Designing a minibinder against a 4Fe-4S ferredoxin-type domain-containing protein

The site on this 4Fe-4S ferredoxin-type domain-containing protein poses a mixed chemical problem. An exposed strand offers backbone groups that need hydrogen-bond partners, while the side chains around it range from aromatic and aliphatic to fully charged. A binder has to cover the greasy parts without burying unpaired charges.

Target sequence: MQAFYGFKDGSGEWFVIIDADKCNGCGKCVKVCPGYALEVGEDEFDPLSEKHLARVKEGERKKIRYTCAPCQPGYGEELPPCVAACEPRAISHSEAWRQSYAKK

Starting binder, 86 residues: GRPELFLVFYDPELNTAFIPAGSKLPPFLIEPLEGGRYVVRRATREEVREAARLRIAQLRSMLPRASARQRRKIEEMLADAERLAQ

Folding the sequences together gives this model.
Amino acid sequence: MQAFYGFKDGSGEWFVIIDADKCNGCGKCVKVCPGYALEVGEDEFDPLSEKHLARVKEGERKKIRYTCAPCQPGYGEELPPCVAACEPRAISHSEAWRQSYAKK
Amino acid sequence: GRPELFLVFYDPELNTAFIPAGSKLPPFLIEPLEGGRYVVRRATREEVREAARLRIAQLRSMLPRASARQRRKIEEMLADAERLAQ
Repeated sequence: MQAFYGFKDGSGEWFVIIDADKCNGCGKCVKVCPGYALEVGEDEFDPLSEKHLARVKEGERKKIRYTCAPCQPGYGEELPPCVAACEPRAISHSEAWRQSYAKK
Repeated sequence: GRPELFLVFYDPELNTAFIPAGSKLPPFLIEPLEGGRYVVRRATREEVREAARLRIAQLRSMLPRASARQRRKIEEMLADAERLAQ
């Protein structure tokens, strides 16, 4: 199951995606996020799960495009710190967001 | 204006978006495209009701296995889903 945190409007699609099946709740992404956009909390989807998962803080979801902008999440030569720190590869950015940073 | 989406849970096995507990955000659907891409769009009112009914059935199926704490959490989620299913 994947959780999409963010928004879509006329400027594009701006989602941080957390794969609940891959996330192990280690919190490394939270520690390295320079915008403090992430937290670890209880599974919001599966009430029987005892897992803790990374998620985008509620107050950041409507402005996540701007909070993540300094990391330039295009996945070009460098991965964003949160993606690079995530060993299970559970965190990513929506394709349209990544492509907005693509070279000419 | 164009729709805004703040949080969507997507289950690829059910091909259904779910609404988080306690959220007042309008539900959206994620439609798969070729090559593993997705389109995010606003759900119709009937699509919202259908997704809510599926979620209610899923949540109710969990009750026999739930601890007391988990049951309380499931009941909160059911209340939200029942409101959307109206």

All structures and binding outcomes described here came from computational prediction, and none was measured. Each variant was built on the working design, meaning the best one up to that point.

Variant 1 combined L5I and A66W. Binder L5, in the first strand, paired its backbone with target F7 and lay against target F15, while loop residue A66 grazed target L48. The variant was a far poorer predicted binder. It could not be placed reliably on the target, so no contacts were available to explain the loss.

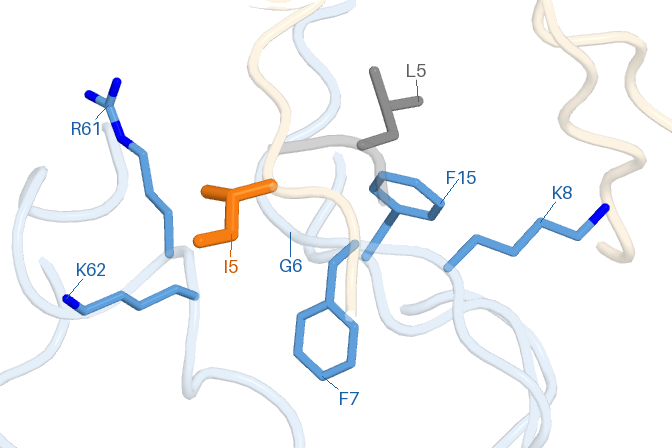
L5I near target F7, F15 and K62, with the old side chain gray, the new one orange and target residues blue. Dashes in these pictures mark polar contacts in a single prediction; the text follows the consensus of the predictions, so the two can differ.

Variant 2 carried R2P and L7F. Binder R2, in a loop, brushed target D9 and S11, and L7, in the first strand, rested on target Y5. The pair was predicted to be neutral. P2 made no lasting contact, while the phenylalanine kept target Y5 and reached target E44 and R61, extra contact that brought no evident benefit.

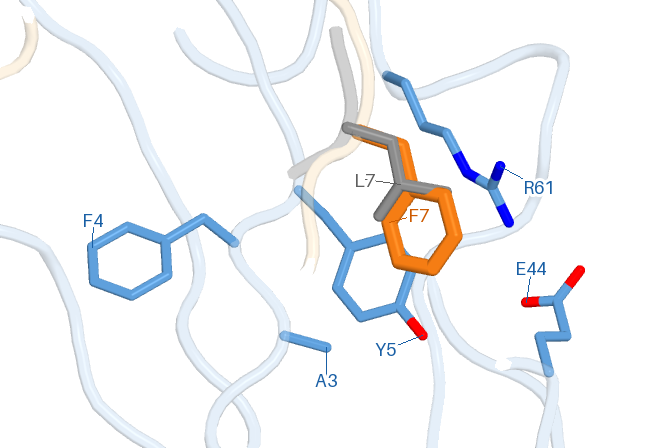
L7F beside target Y5, E44 and R61.

Variant 3 made L5A and F9N in the first strand. Binder L5 had met target F7 and F15, and F9 had sat among target M1, A3, E44 and F45. Predicted binding was about the same. Neither new residue held a steady contact, and binder F18 and R55 stopped packing against target F45. The contacts do not explain why this cost so little.

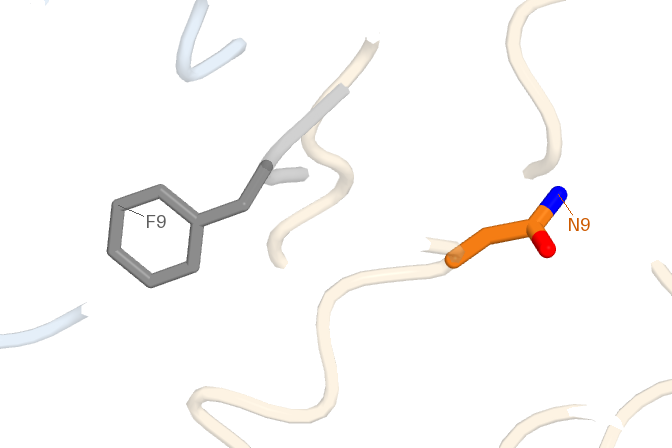
F9N with the old binder laid onto the new pose, where no target residue is near enough to draw.

Variant 4 paired Y10A with R65M. Binder Y10 shared a backbone hydrogen bond with target Q2, and binder R65, in the first helix, skimmed target L48. The predicted effect was neutral. Alanine kept the backbone bond, which needs no particular side chain, and methionine settled against target L48.

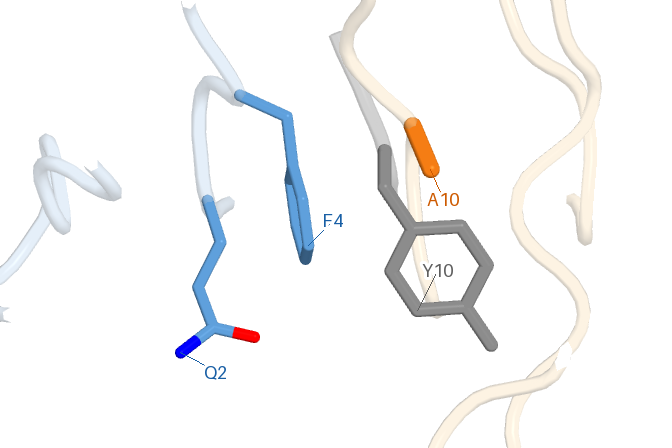
Y10A next to target Q2 and F4.

Variant 5 introduced P3Q and I74P. Binder P3, in the loop before the first strand, had no stable partner, and I74, in the second helix, touched target P47. This was a far better predicted binder and became the working design. Q3 lay against target F7 and R65, and P74 stayed on target P47. Binder E4 gained backbone pairing with target K8, and F6 gained packing with target F4 and G6, although L59 left target P47 and R69 lost its salt bridge to target E42. Removing the rigid proline may have let the strand pair further along, but the two replacements were never separated.

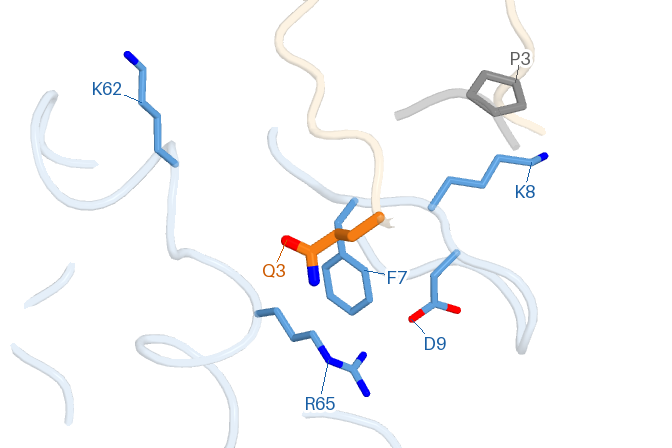
P3Q near target F7, K8 and R65, with the old binder laid onto the new pose.

Variant 6 tried L5H and V40A. Binder L5 now leaned on target K62, and V40, in the fourth strand, touched target F15 and made a backbone hydrogen bond to target K8. The predicted effect was positive, and both replacements joined the working design. H5 contacted target F7, K62, K63 and I64 and hydrogen-bonded to the backbone of target K62, I64 and R65. A40 made backbone bonds to target K8 and E13. Histidine offers polar atoms that leucine lacks, and alanine may let its strand approach more closely, so either could have contributed.

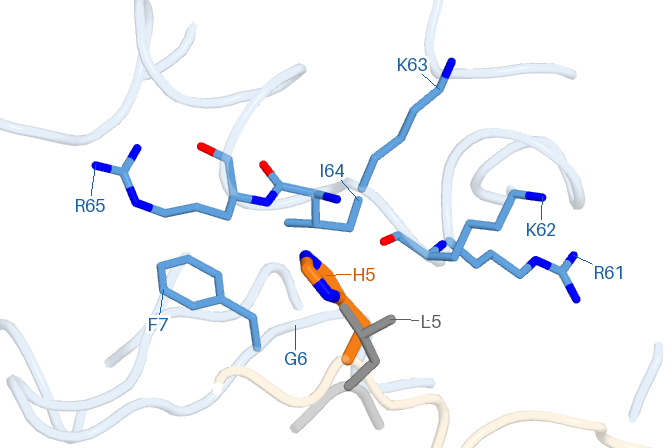
L5H among target F7, K62, K63, I64 and R65.

Variant 7 carried R2K and E4L. Binder R2 lightly touched target K8 and D9, and E4 paired with the backbone of target K8. Predicted binding hardly moved. Both new residues kept those contacts, suggesting that position 4 worked mainly through its backbone.

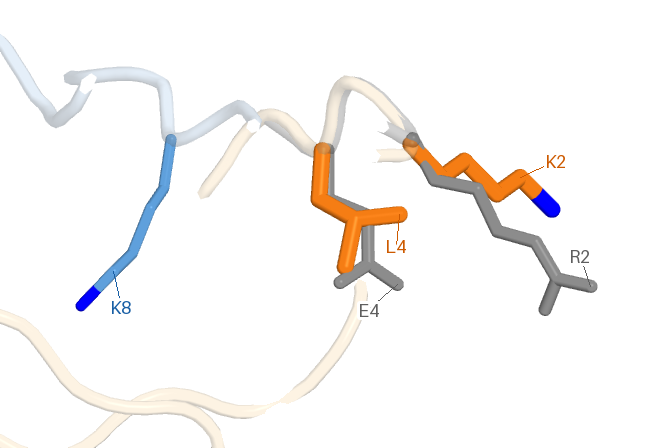
E4L and R2K with target K8.

Variant 8 changed the fourth strand with Y38W and V39I. Binder Y38 covered target F4, F15 and I17, while V39 just reached target E13. The changes were predicted to be neutral. W38 kept target F4 and F15 but not I17, and I39 stayed peripheral. Another aromatic ring apparently served this hydrophobic patch about as well.

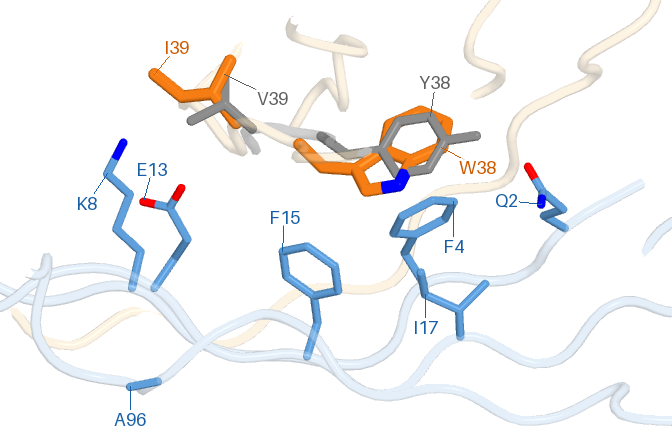
Y38W and V39I near target F4, E13, F15 and I17.

Variant 9 combined F9K and Y38I. Binder F9 had contacted target M1, A3, E44 and F45, and Y38 target F4, F15 and I17. It was predicted to bind far worse. K9 only grazed target Q2, I38 kept only target F4, and binder H5 lost some of its hydrogen bonds. Stripping aromatic cover from both patches at once probably caused the drop.

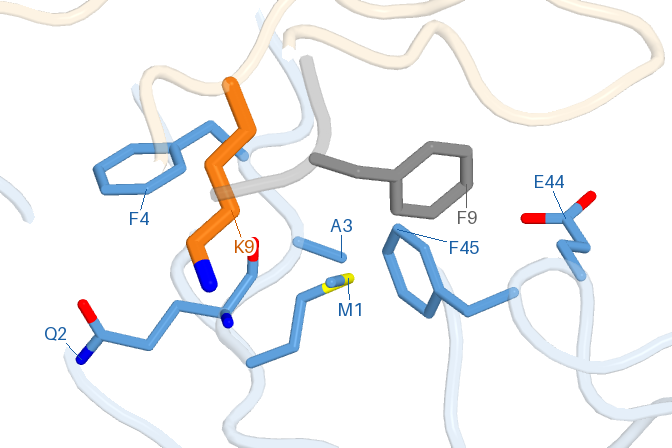
F9K beside target M1, Q2, A3, E44 and F45.

Variant 10 made L25K and Y38R. Binder L25, in a loop, rested against target K62, and Y38 lay over target F4, F15 and I17. The predicted effect was negative. K25 had no steady partner, and R38 retained only target F4. Lysine may have been repelled by target K62, and charged arginine was probably a poor cover for a greasy patch.

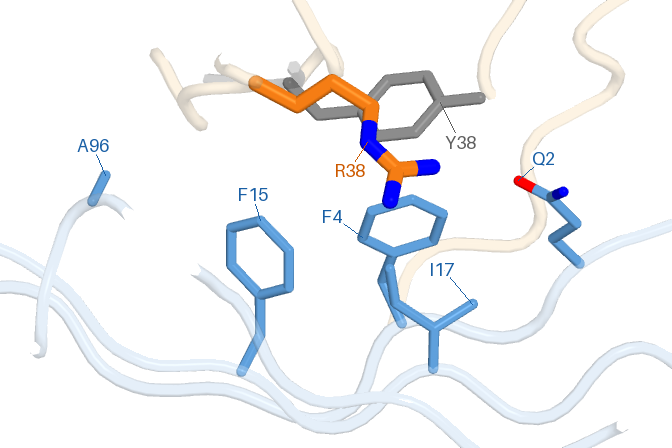
Y38R near target F4, F15 and I17.

Variant 11 paired F9G with F28L. Binder F9 occupied the site between target M1 and F45, and F28, in the third strand, lay along target K8. The pair was predicted to be strongly deleterious. G9 made only glancing contacts, L28 held none, and binder D11, P12 and F18 also lost packing. Glycine removes the side chain and favors strands poorly, which may have loosened this end of the interface.

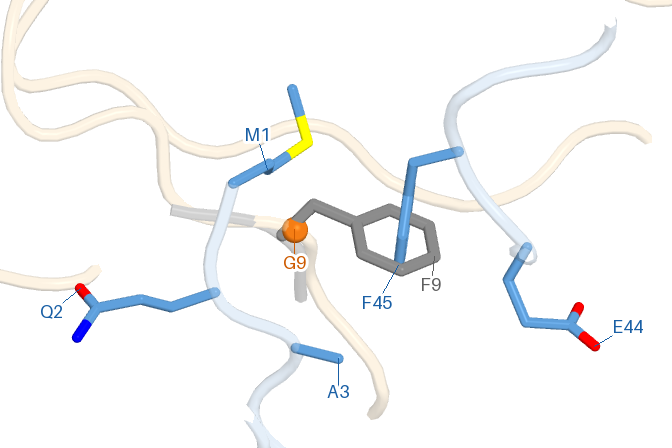
F9G with target M1, A3, E44 and F45.

Variant 12 introduced D11V and I30W. Binder D11, ending the first strand, touched target M1, and I30, in the third, touched target F4. In prediction it scored far below the working design. V11 shifted to target F45 and W30 spanned target F4 and F15, while binder H5 lost contact with target F7 and its bond to target K62. The bulky tryptophan may have nudged the binder out of position, though the valine could also be responsible.

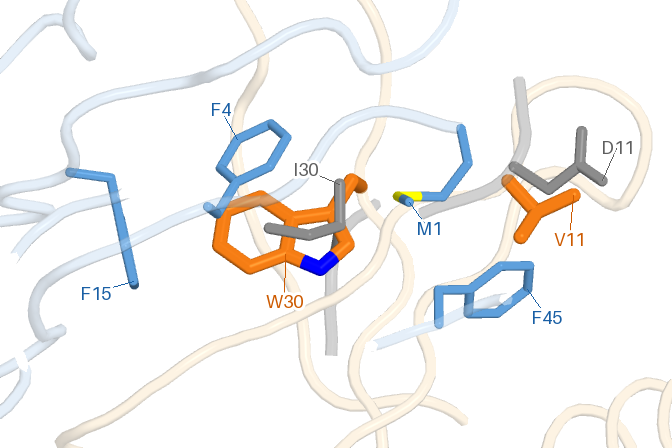
I30W and D11V among target M1, F4, F15 and F45.

Variant 13 tried R2L and V8I. Binder R2 sat at the fringe of target K8 and D9, and V8 met target F4 through both backbone pairing and packing. The predicted effect was negligible. L2 remained marginal, and I8 kept the hydrogen bond without the packing, so the backbone probably mattered more here.

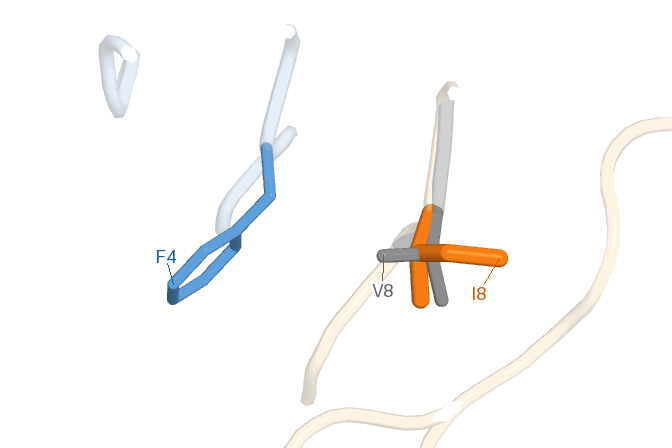
V8I beside target F4.

Variant 14 carried F9Y and A40M. Binder F9 touched target M1, A3, E44 and F45, and A40 made backbone bonds to target K8 and E13. This was a poorer predicted binder. Y9 lost target E44, while M40 pressed on target F4, E13 and F15 but gave up the bond to E13. Either the added hydroxyl or the longer side chain may have fitted badly.

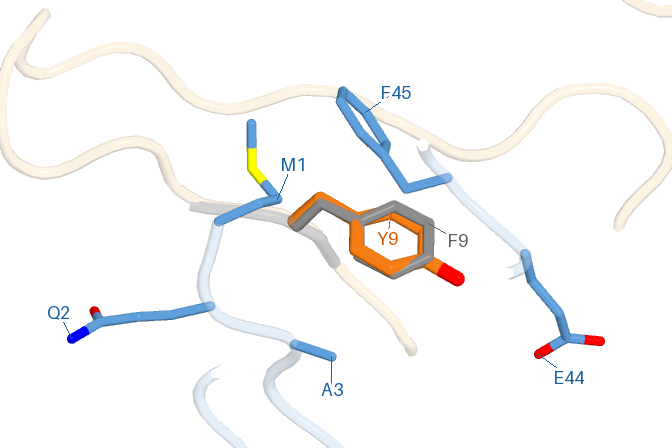
F9Y near target M1, A3, E44 and F45.

Variant 15 combined H5E and F9H. Binder H5 bonded to the backbone of target K62, I64 and R65, and F9 filled the site by target M1 and F45. The predicted effect was strongly negative. E5 formed a salt bridge with target K62 but lost the backbone bonds, and H9 kept the partners of phenylalanine. The cost of taking water away from a carboxylate or a polar ring may have outweighed the new ion pair.

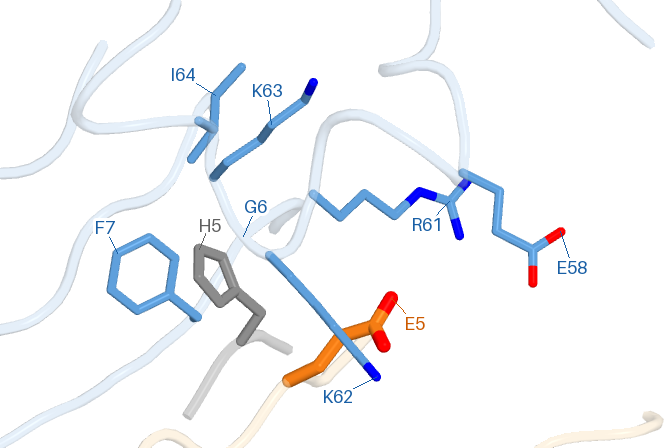
H5E beside target R61, K62, K63 and I64.

Variant 16 made D11R and A40Y. Binder D11 lay against target M1, and A40 bonded to target K8 and E13. It was predicted to bind far worse. R11 reached target M1 and F45. Y40 contacted target F4, E13 and F15 but lost the bond to E13, and binder F6 came away from target F4 and F15. Crowding at position 40 would fit both this and the methionine variant, though neither isolated it.

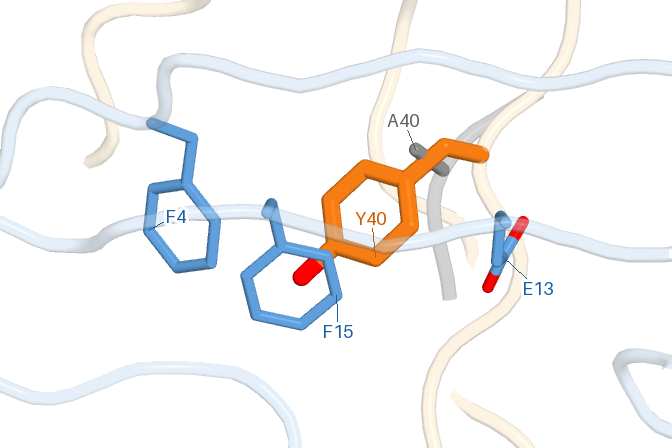
A40Y with target F4, E13 and F15.

Variant 17 paired R2P with H5N. Binder R2 brushed target K8 and D9, and H5 engaged target F7 and the stretch from K62 to R65. The pair was predicted to be neutral. P2 stayed peripheral, N5 kept only target K62, including the backbone bond, and binder Q3 regained target F7. The wider histidine network therefore seemed dispensable.

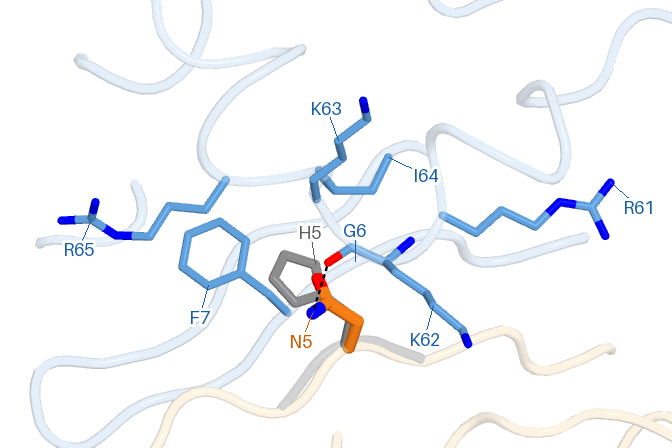
H5N near target F7, K62, I64 and R65.

Variant 18 tried H5N with K73R. Binder H5 contacted target F7 and K62 through R65, and K73, in the second helix, formed a salt bridge with target E42. Predicted binding was level with the working design. N5 again held target K62, while R73 preserved the bridge and added bonds to the backbone of target D43 and P47. Either positive side chain appeared adequate.

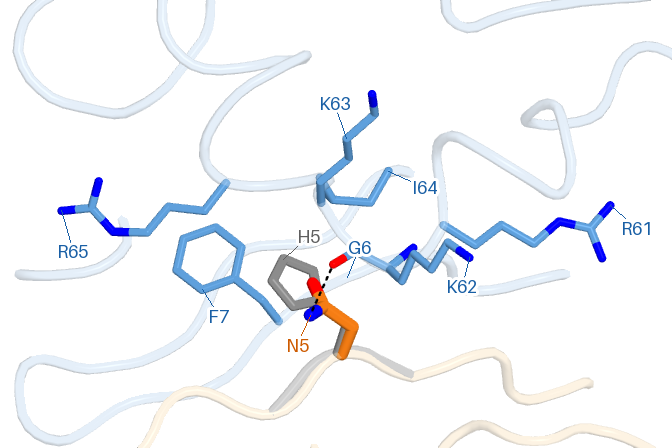
H5N alongside target R61, K62, K63 and I64.

Variant 19 introduced Q3Y and H5L. Binder Q3 lay against target D9 and R65, and H5 against target F7 and K62 through I64. The predicted effect was again neutral. Y3 kept the same partners, and L5 touched only target K62. That leucine could return so cheaply hints that V40A mattered in variant 6, unless the tyrosine compensated here.

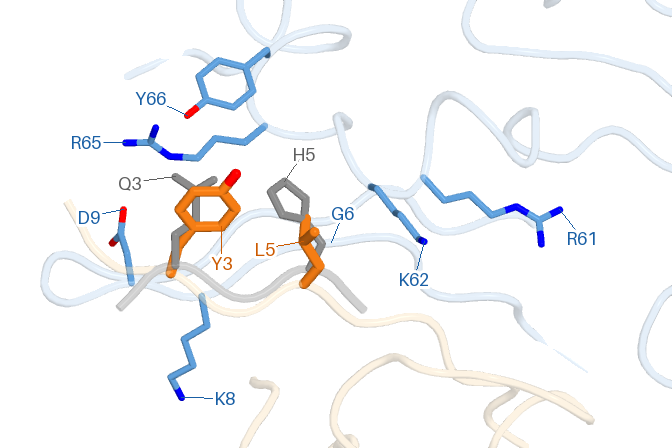
H5L and Q3Y near target D9, K62 and R65.

The best design overall was variant 6, which carried P3Q, L5H, V40A and I74P. It was a far better predicted binder than the start, with a confidently modelled interface.

Final sequence: GRQEHFLVFYDPELNTAFIPAGSKLPPFLIEPLEGGRYVARRATREEVREAARLRIAQLRSMLPRASARQRRKPEEMLADAERLAQ

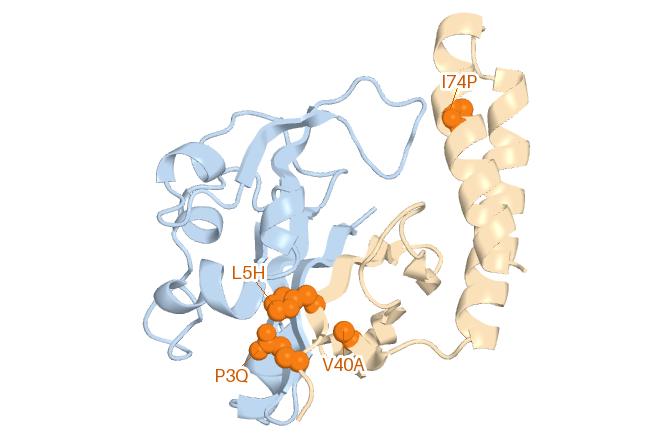
The final complex, with the target pale blue, the binder pale orange and side chains that differ from the start as orange spheres.

For this target, the predictions favored a binder strand running through positions 4, 6, 8 and 10, paired by its backbone with target K8, G6, F4 and Q2. Around it they favored hydrophobic cover: phenylalanine at binder position 9 against target M1 and F45, and an aromatic ring at 38 over target F4 and F15. Every variant that replaced F9 in the improved design fared worse, although each carried a second replacement and the starting design tolerated its loss. The binder's helices covered target P47 and L48, with lysine or arginine at 73 facing target E42.

The predictions also favored a small residue at binder position 40, and glutamine or tyrosine at 3 alongside proline at 74. Position 5 accepted histidine, asparagine or leucine, and position 2 was permissive. Judging from paired replacements, the things to avoid were bulk at 30 or 40, positive charge at 25 or 38, glutamate or isoleucine at 5, and replacing D11. Extra contacts alone did not reliably improve predicted binding.